The target was an HPt domain-containing protein from Nostocaceae. Its binding site lay across several helices and combined hydrophobic side chains with a cluster of serines and several charged residues.

Target sequence: MDEISKAEVLSNVLDAIALNELKDTICNNIVEEFIQIIDTYLEDTPQRLRSLSNAIIHGNAKTLQLEAHSLKSSSAIVGAKKLSLLCKQLEKLGRDGNINDAVLLVSQAMAEYVQVEAALQWECKVQHS

Starting minibinder, 87 residues: SRKYAGLSPEEVEREVSRENREKFTRLLERAFGSPEDPEAREYSRRFLAELLAGKPSREYGVLDLVFRRMAADPIGRRVIEEVLEAL

In silico complex, binder last:
């Protein structure tokens, strides 16, 4: 896949406005700081996705709400807009005590994270080189 | 800095403080939503209080990293305190 085709796929996953603000304004174009933030997100997010699944299994609506809120916020900062919106819906379901409707949304969030992880890893590779 | 050419130290501090408030407010709204939404405001208030108290929070890993960097600067910390008081 050439550079143009890969960039088109990745632009469909990440919010360029949020990502550029992270690079340019928040990190002041310091590559190491950008990579540190992305690495933190990639380390934390699988754990939060597992916590969402566990909250559903154990019927813990409060944990579902809180973990979804945290993942929504961090996803918005790194430009993972679709994942953030899914987490916003999960947060609402957790607040409402509606565990059963959350099962499909957590599955969709996990699938979206696969794309987000790949896109963010590519962004770190481009910045590092 | 060319950006602050011709300004006194006091004028520079005011401009840096204004710029930090704009950036901080934009990031806070991106993370938590509009402060007109009471739930978003409450999450923001709680997060900022924990940040200023120096409490680590794995629930806010990326946000903690980003905003803790801003709070390390005395001007940035003062801006965060002012925004929290206003919420």
């Amino acid at each position: 896949m050439d550079e143009i085709s890969k960039a088109e796929v990745l632009s469909n996953v990440l919010d360029a406005i949020a990502l550029n603000e992270l690079k340019d304004t928040i990190c002041n174009n310091i590559v190491e700081e950008f990579i540190q933030i992305i690495d933190t997100y990639l380390e934390d997010t699988p754990q939060r996705l597992r916590s969402l699944s566990n909250a559903i299994i154990h019927g813990n609506a409060k944990t579902l709400q809180l973990e979804a809120h945290s993942l929504k916020s961090s996803s918005a900062i790194v430009g993972a807009k679709k994942l953030s919106l899914l987490c916003k819906q999960l947060e609402k379901l957790g607040r409402d005590g509606n565990i059963n409707d959350a099962v499909l949304l957590v599955s969709q969030a996990m699938a979206e994270y696969v794309q987000v992880e790949a896109a963010l890893q590519w962004e770190c590779k481009v910045q590092h080189s | 800095s060319r950006k602050y050419a011709g300004l006194s130290p006091e004028e520079v501090e005011r401009e840096v403080s204004r710029e930090n408030r704009e950036k901080f407010t934009r990031l806070l709204e991106r993370a938590f939503g509009s402060p007109e939404d009471p739930e978003a405001r409450e999450y923001s208030r709680r997060f900022l209080a924990e940040l200023l108290a120096g409490k680590p929070s794995r629930e806010y890993g990326v946000l903690d990293l980003v905003f803790r960097r801003m709070a390390a600067d005395p001007i940035g910390r003062r801006v965060i305190e002012e925004v929290l008081e206003a919420l």

All structures and effects on binding were computed rather than measured, each outcome reflecting a prediction model's assessment of the interface. Initially, the binder's first and third helices covered target Ile26, Ile37 and Ile77, while its second helix and the following loop met target His69.

The first step put glutamate in place of binder Lys23, and the variant tied with the starting design on predicted affinity. Both side chains rested against target Thr25 from the first helix, suggesting that this contact did not depend on charge. Lysine stayed.

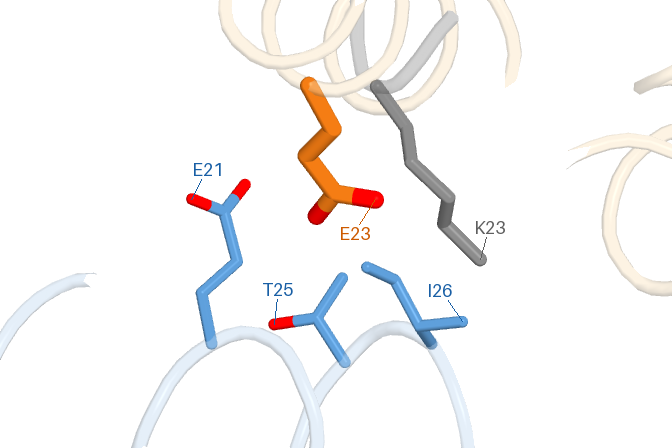
Glutamate (orange) in place of binder Lys23 (gray), with target Glu21, Thr25 and Ile26 in blue. In every panel, a dashed line is a polar contact in that particular model; the text goes by what most predictions agree on, which may be fewer bonds.

With threonine in place of Phe32, the modelled complex seemed just as tightly bound. This first-helix position lost its contact with target His69. Shifts elsewhere, including a new salt bridge from binder Arg58 to target Glu67, may have compensated. The change was not kept.

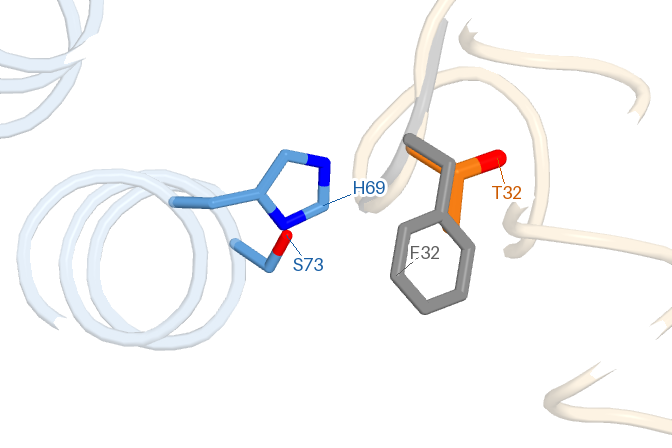
Threonine in place of binder Phe32, with target His69 and Ser73.

Per the model, phenylalanine in place of Tyr43 probably did not alter affinity. The ring, on the second helix, still lay against target His69, so the hydroxyl appeared dispensable. The running best retained tyrosine.

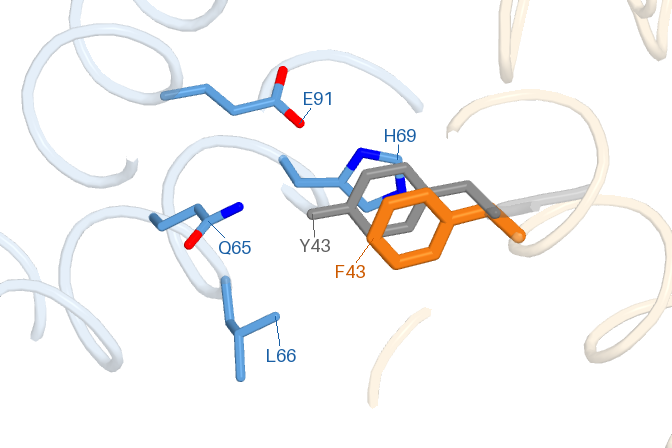
Phenylalanine in place of binder Tyr43, with target Leu66 and His69.

Given phenylalanine in place of Leu63, the binder was predicted to bind far more loosely. The third-helix residue still met target Ser73 and Ile77, but binder Glu59 lost its backbone hydrogen bonds to target Arg48 and Ser70 as other bonds formed. The bulkier ring may have disturbed how the neighbouring loop sat.

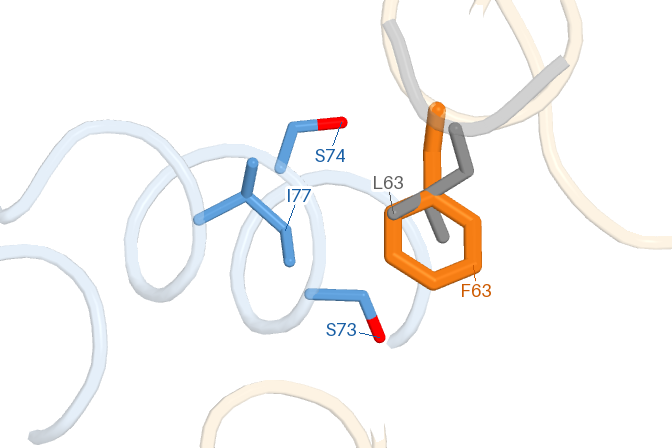
Phenylalanine in place of binder Leu63, with target Ser73, Ser74 and Ile77.

The model estimated that leucine in place of Tyr43 diminished binding. Leucine still reached target His69, but since phenylalanine had been tolerated, a flat aromatic face probably suited the histidine ring better than a branched chain did.

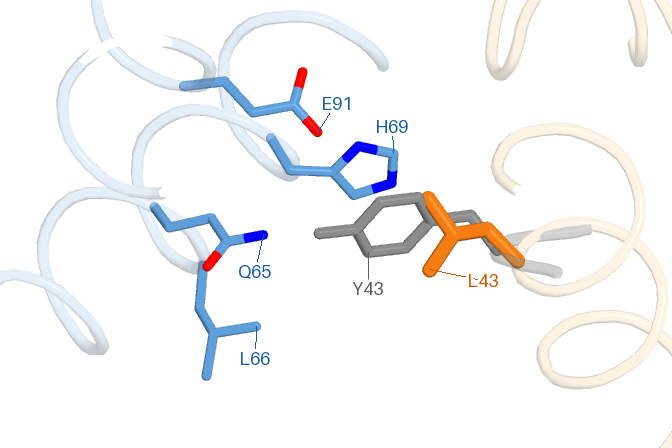
Leucine in place of binder Tyr43, with target Leu66 and His69.

Glutamine in place of Ala31 greatly weakened predicted binding. Alanine, on the first helix, had sat against target Ile77 with its backbone hydrogen-bonded to target Ser73. Glutamine could not be placed reliably, so its contacts were unknown, but so close an approach probably left little room for a long side chain.

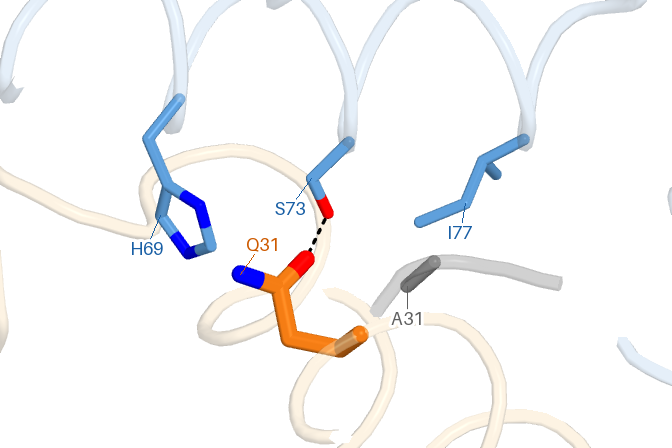
Glutamine in place of binder Ala31, with target His69, Ser73 and Ile77.

Against the running best, the variant with glutamine in place of Glu59 won on predicted affinity. This loop residue kept its backbone hydrogen bond to target Arg48 and now bonded to target Ser70 through its side chain instead of its backbone, while binder Leu63 gained contact with target Ser74. Removing the carboxylate, which is costly to strip of water, may have been what helped. The variant became the running best.

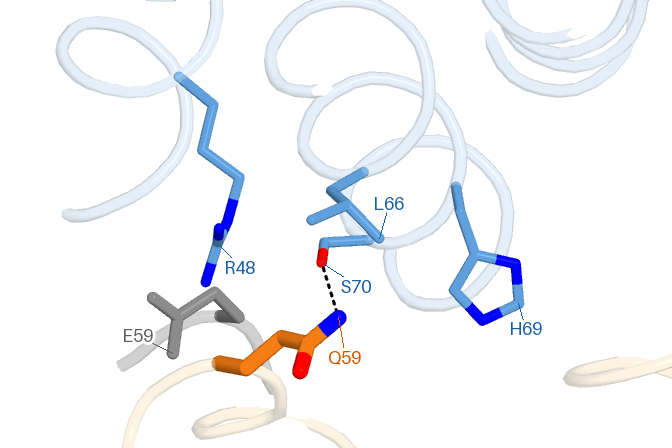
Glutamine in place of binder Glu59, with target Arg48, His69 and Ser70.

With aspartate in place of Glu39, the modelled complex held together about as tightly as before. The shorter side chain, on the second helix, gave up a salt bridge with target Arg95 but also escaped the like charge of target Glu91. The two effects may have cancelled, and glutamate stayed.

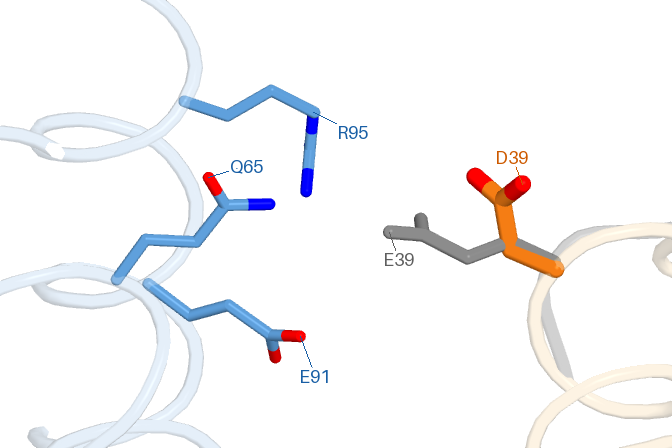
Aspartate in place of binder Glu39, with target Glu91 and Arg95.

According to the model, asparagine in place of Tyr60 probably left affinity unchanged. The loop tyrosine had lain against target His69 and hydrogen-bonded to it, whereas asparagine bonded to the backbone of target Ser70. That bond may have offset the losses, which extended to contacts of binder Arg58, Gln59 and Leu63. Tyrosine was retained.

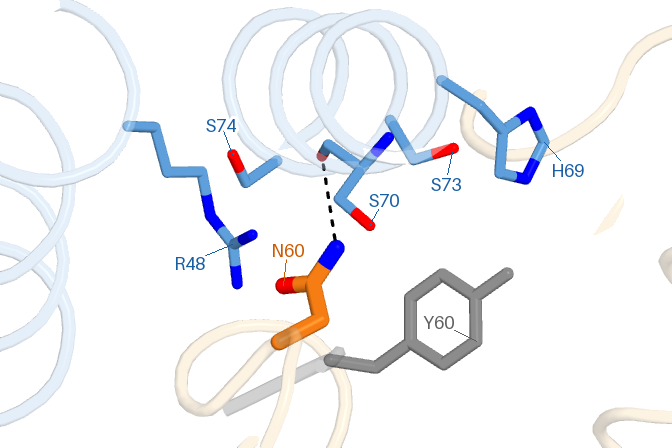
Asparagine in place of binder Tyr60, with target His69, Ser70 and Ser73.

Once leucine stood in place of Lys23, the binder was predicted to bind more tightly. Lysine had rested only on target Thr25, while leucine also met target Glu21 and Ile26, and a few contacts shifted elsewhere. Since reversing the charge here had made no difference, the gain plausibly came from broader nonpolar contact. The change was carried forward.

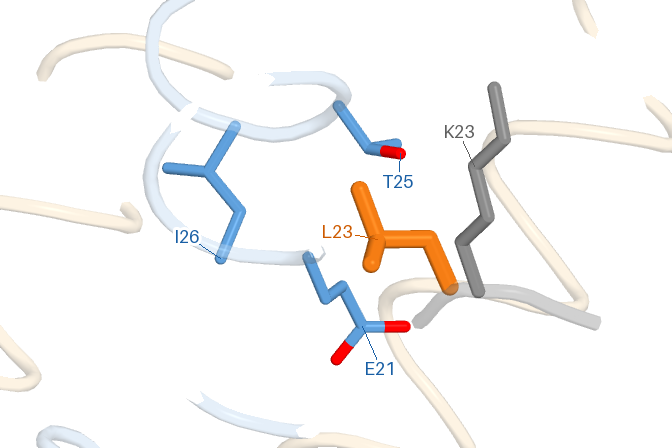
Leucine in place of binder Lys23, with target Glu21, Thr25 and Ile26.

Leucine in place of Tyr43 was tried again on this running best, and the model estimated that it sharply diminished binding. This time leucine only grazed target His69, reinforcing the inference that the position needed the reach and flat face of a ring.

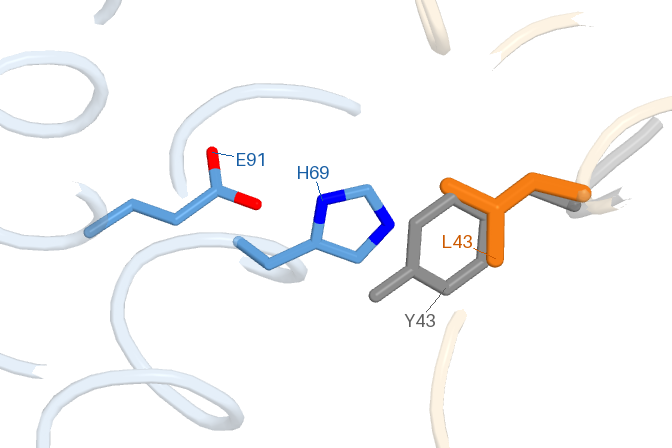
Leucine in place of binder Tyr43, with target His69 and Glu91.

Aspartate in place of Glu36 had no appreciable effect on predicted binding. Neither residue made a lasting contact with the target from this loop position, and the charge was unchanged. The running best kept glutamate.

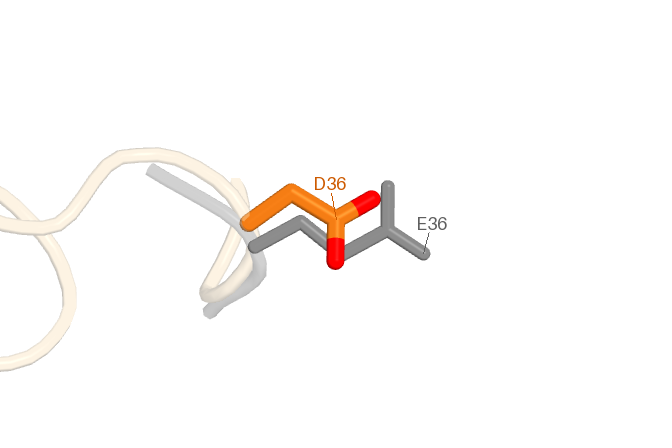
Aspartate in place of binder Glu36, with no target residue near enough to be drawn.

The variant with proline in place of Gly61 beat the running best on computed affinity. At the start of the third helix, glycine had only brushed target Thr40 and Asp44, whereas proline settled against that aspartate. Binder Gln59 lost its backbone hydrogen bond to target Arg48, but the added contact, perhaps helped by a less flexible backbone, apparently outweighed this. Proline was adopted.

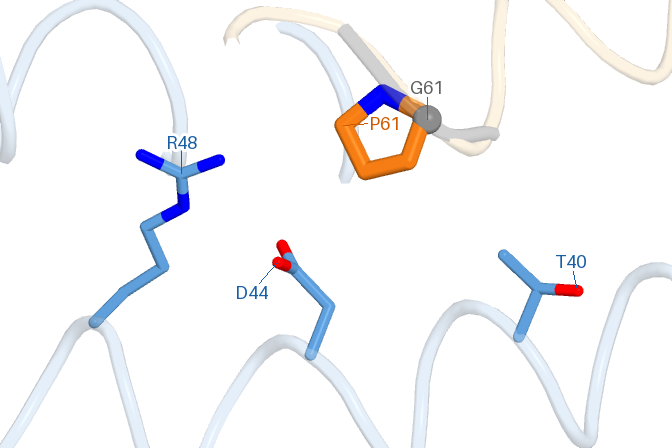
Proline in place of binder Gly61, with target Thr40, Asp44 and Arg48.

With proline in place of Gln59, the predicted complex seemed no tighter or looser. The backbone hydrogen bond to target Ser70 survived, although binder Phe32 lost contact with target His69. This suggested that the earlier benefit at this position owed more to losing the negative charge than to gaining an amide. Glutamine stayed.

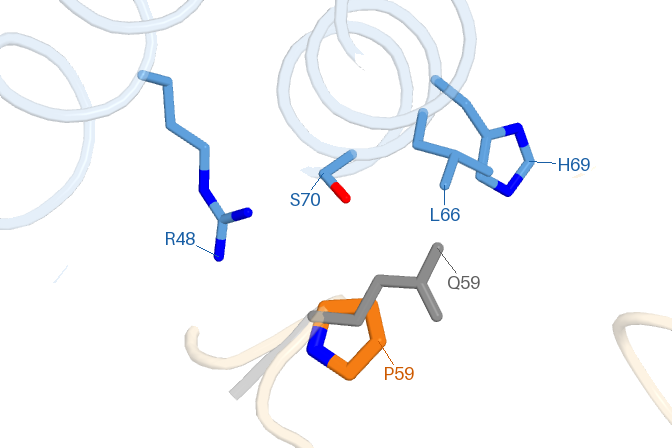
Proline in place of binder Gln59, with target Arg48, His69 and Ser70.

Per the model, isoleucine in place of Ala31 probably lowered affinity. Isoleucine still touched target Ser73 and Ile77, but the backbone hydrogen bond to that serine disappeared. Binder Arg30 also lost contact with target Ala76 and Ile77, as did binder Phe32 with target His69. The larger side chain may have wedged this end of the helix away from the target.

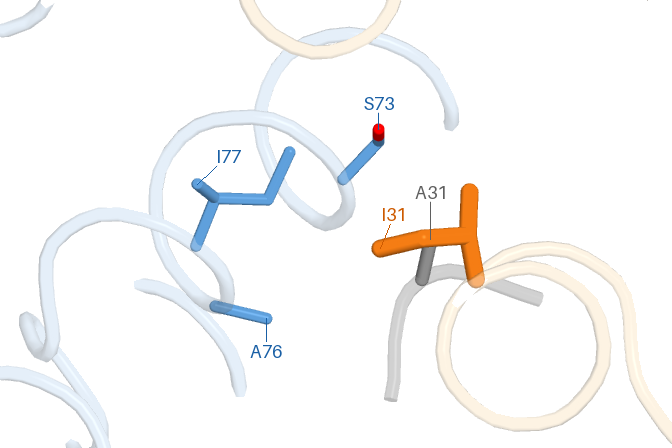
Isoleucine in place of binder Ala31, with target Ser73, Ala76 and Ile77.

Given lysine in place of Arg69, the binder was expected to bind as before. Lysine preserved the salt bridge from the third helix to target Glu33, and its added contact with target Ile37 and hydrogen bond to target Gln36 brought no evident benefit. Either positive residue appeared adequate, and arginine remained.

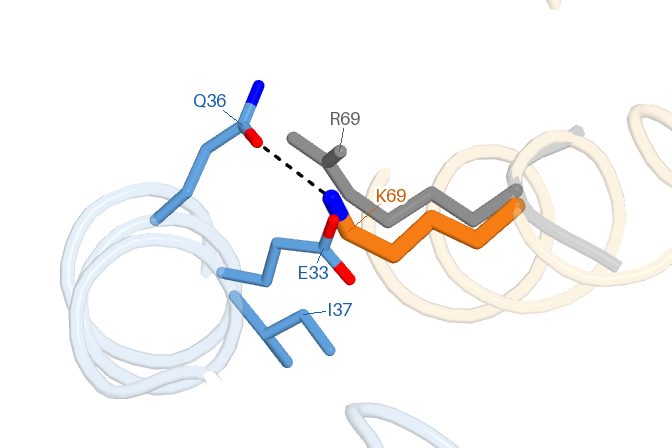
Lysine in place of binder Arg69, with target Glu33, Gln36 and Ile37.

The model estimated that arginine in place of Pro61 did not change binding. Where proline had rested on target Asp44, arginine lay against target Thr40 and formed salt bridges with target Glu43 and Asp44. Binder Gln59 also regained its backbone bond to target Arg48. The cost of ordering a long, charged side chain may have balanced these gains, and proline was kept.

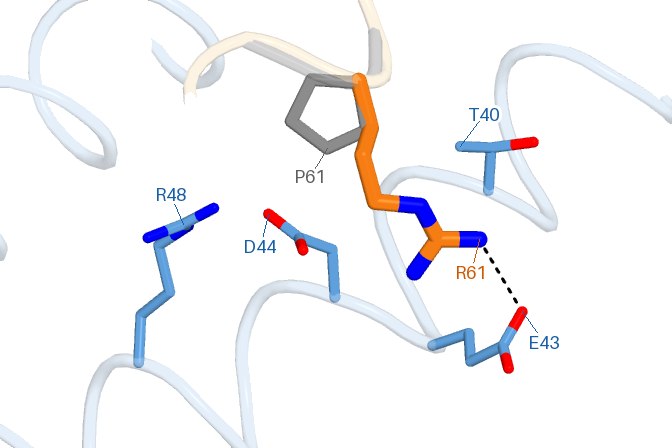
Arginine in place of binder Pro61, with target Thr40, Glu43 and Asp44.

Phenylalanine in place of Leu65 left predicted binding about the same. Both residues lay against target Gln36 and Ile37, suggesting that this third-helix position had room for a ring but gained nothing from it. Leucine stayed.

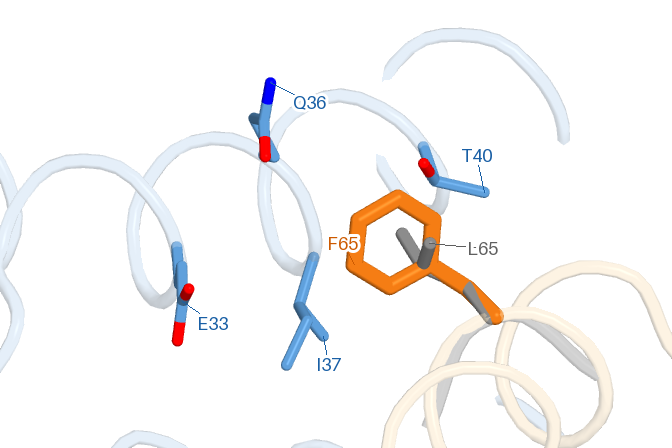
Phenylalanine in place of binder Leu65, with target Gln36 and Ile37.

The best design overall carried leucine in place of Lys23, glutamine in place of Glu59 and proline in place of Gly61. It was predicted to bind far better than the starting design, and its interface was modelled with confidence.

Final sequence: SRKYAGLSPEEVEREVSRENRELFTRLLERAFGSPEDPEAREYSRRFLAELLAGKPSRQYPVLDLVFRRMAADPIGRRVIEEVLEAL

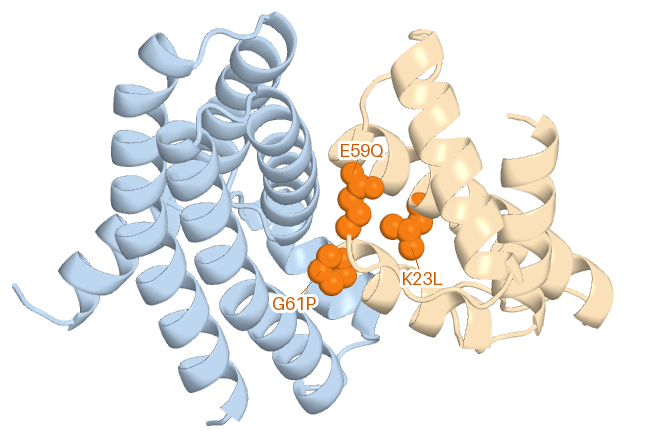
The final complex, with the target in pale blue, the binder in pale orange and the changed side chains Leu23, Gln59 and Pro61 as orange spheres.

Taken together, the predictions favored a binder that covered the target's isoleucines with nonpolar side chains. Binder Leu23, Leu27, Val66 and Met70 gathered around target Ile26, binder Leu65 and Val66 met target Ile37, and binder Ala31, Val62 and Leu63 met target Ile77. Leucine did better than a charged residue at position 23. Size appeared to matter most beside target Ser73, where the model preferred a small alanine at binder position 31 and leucine over phenylalanine at 63.

Around this core, the predictions favored an aromatic ring at binder position 43 against target His69, an uncharged residue at 59 near target Ser70, and proline or arginine over glycine at 61 near target Asp44. Arginine and lysine served equally at binder position 69 opposite target Glu33. Binder Arg26 and Arg30 paired with target Glu21 but were never varied, while positions 32, 36, 39, 60 and 65 each tolerated the one change tried. The choices to avoid, by these predictions, were added bulk at 31 or 63, loss of the ring at 43 and a negative charge at 59.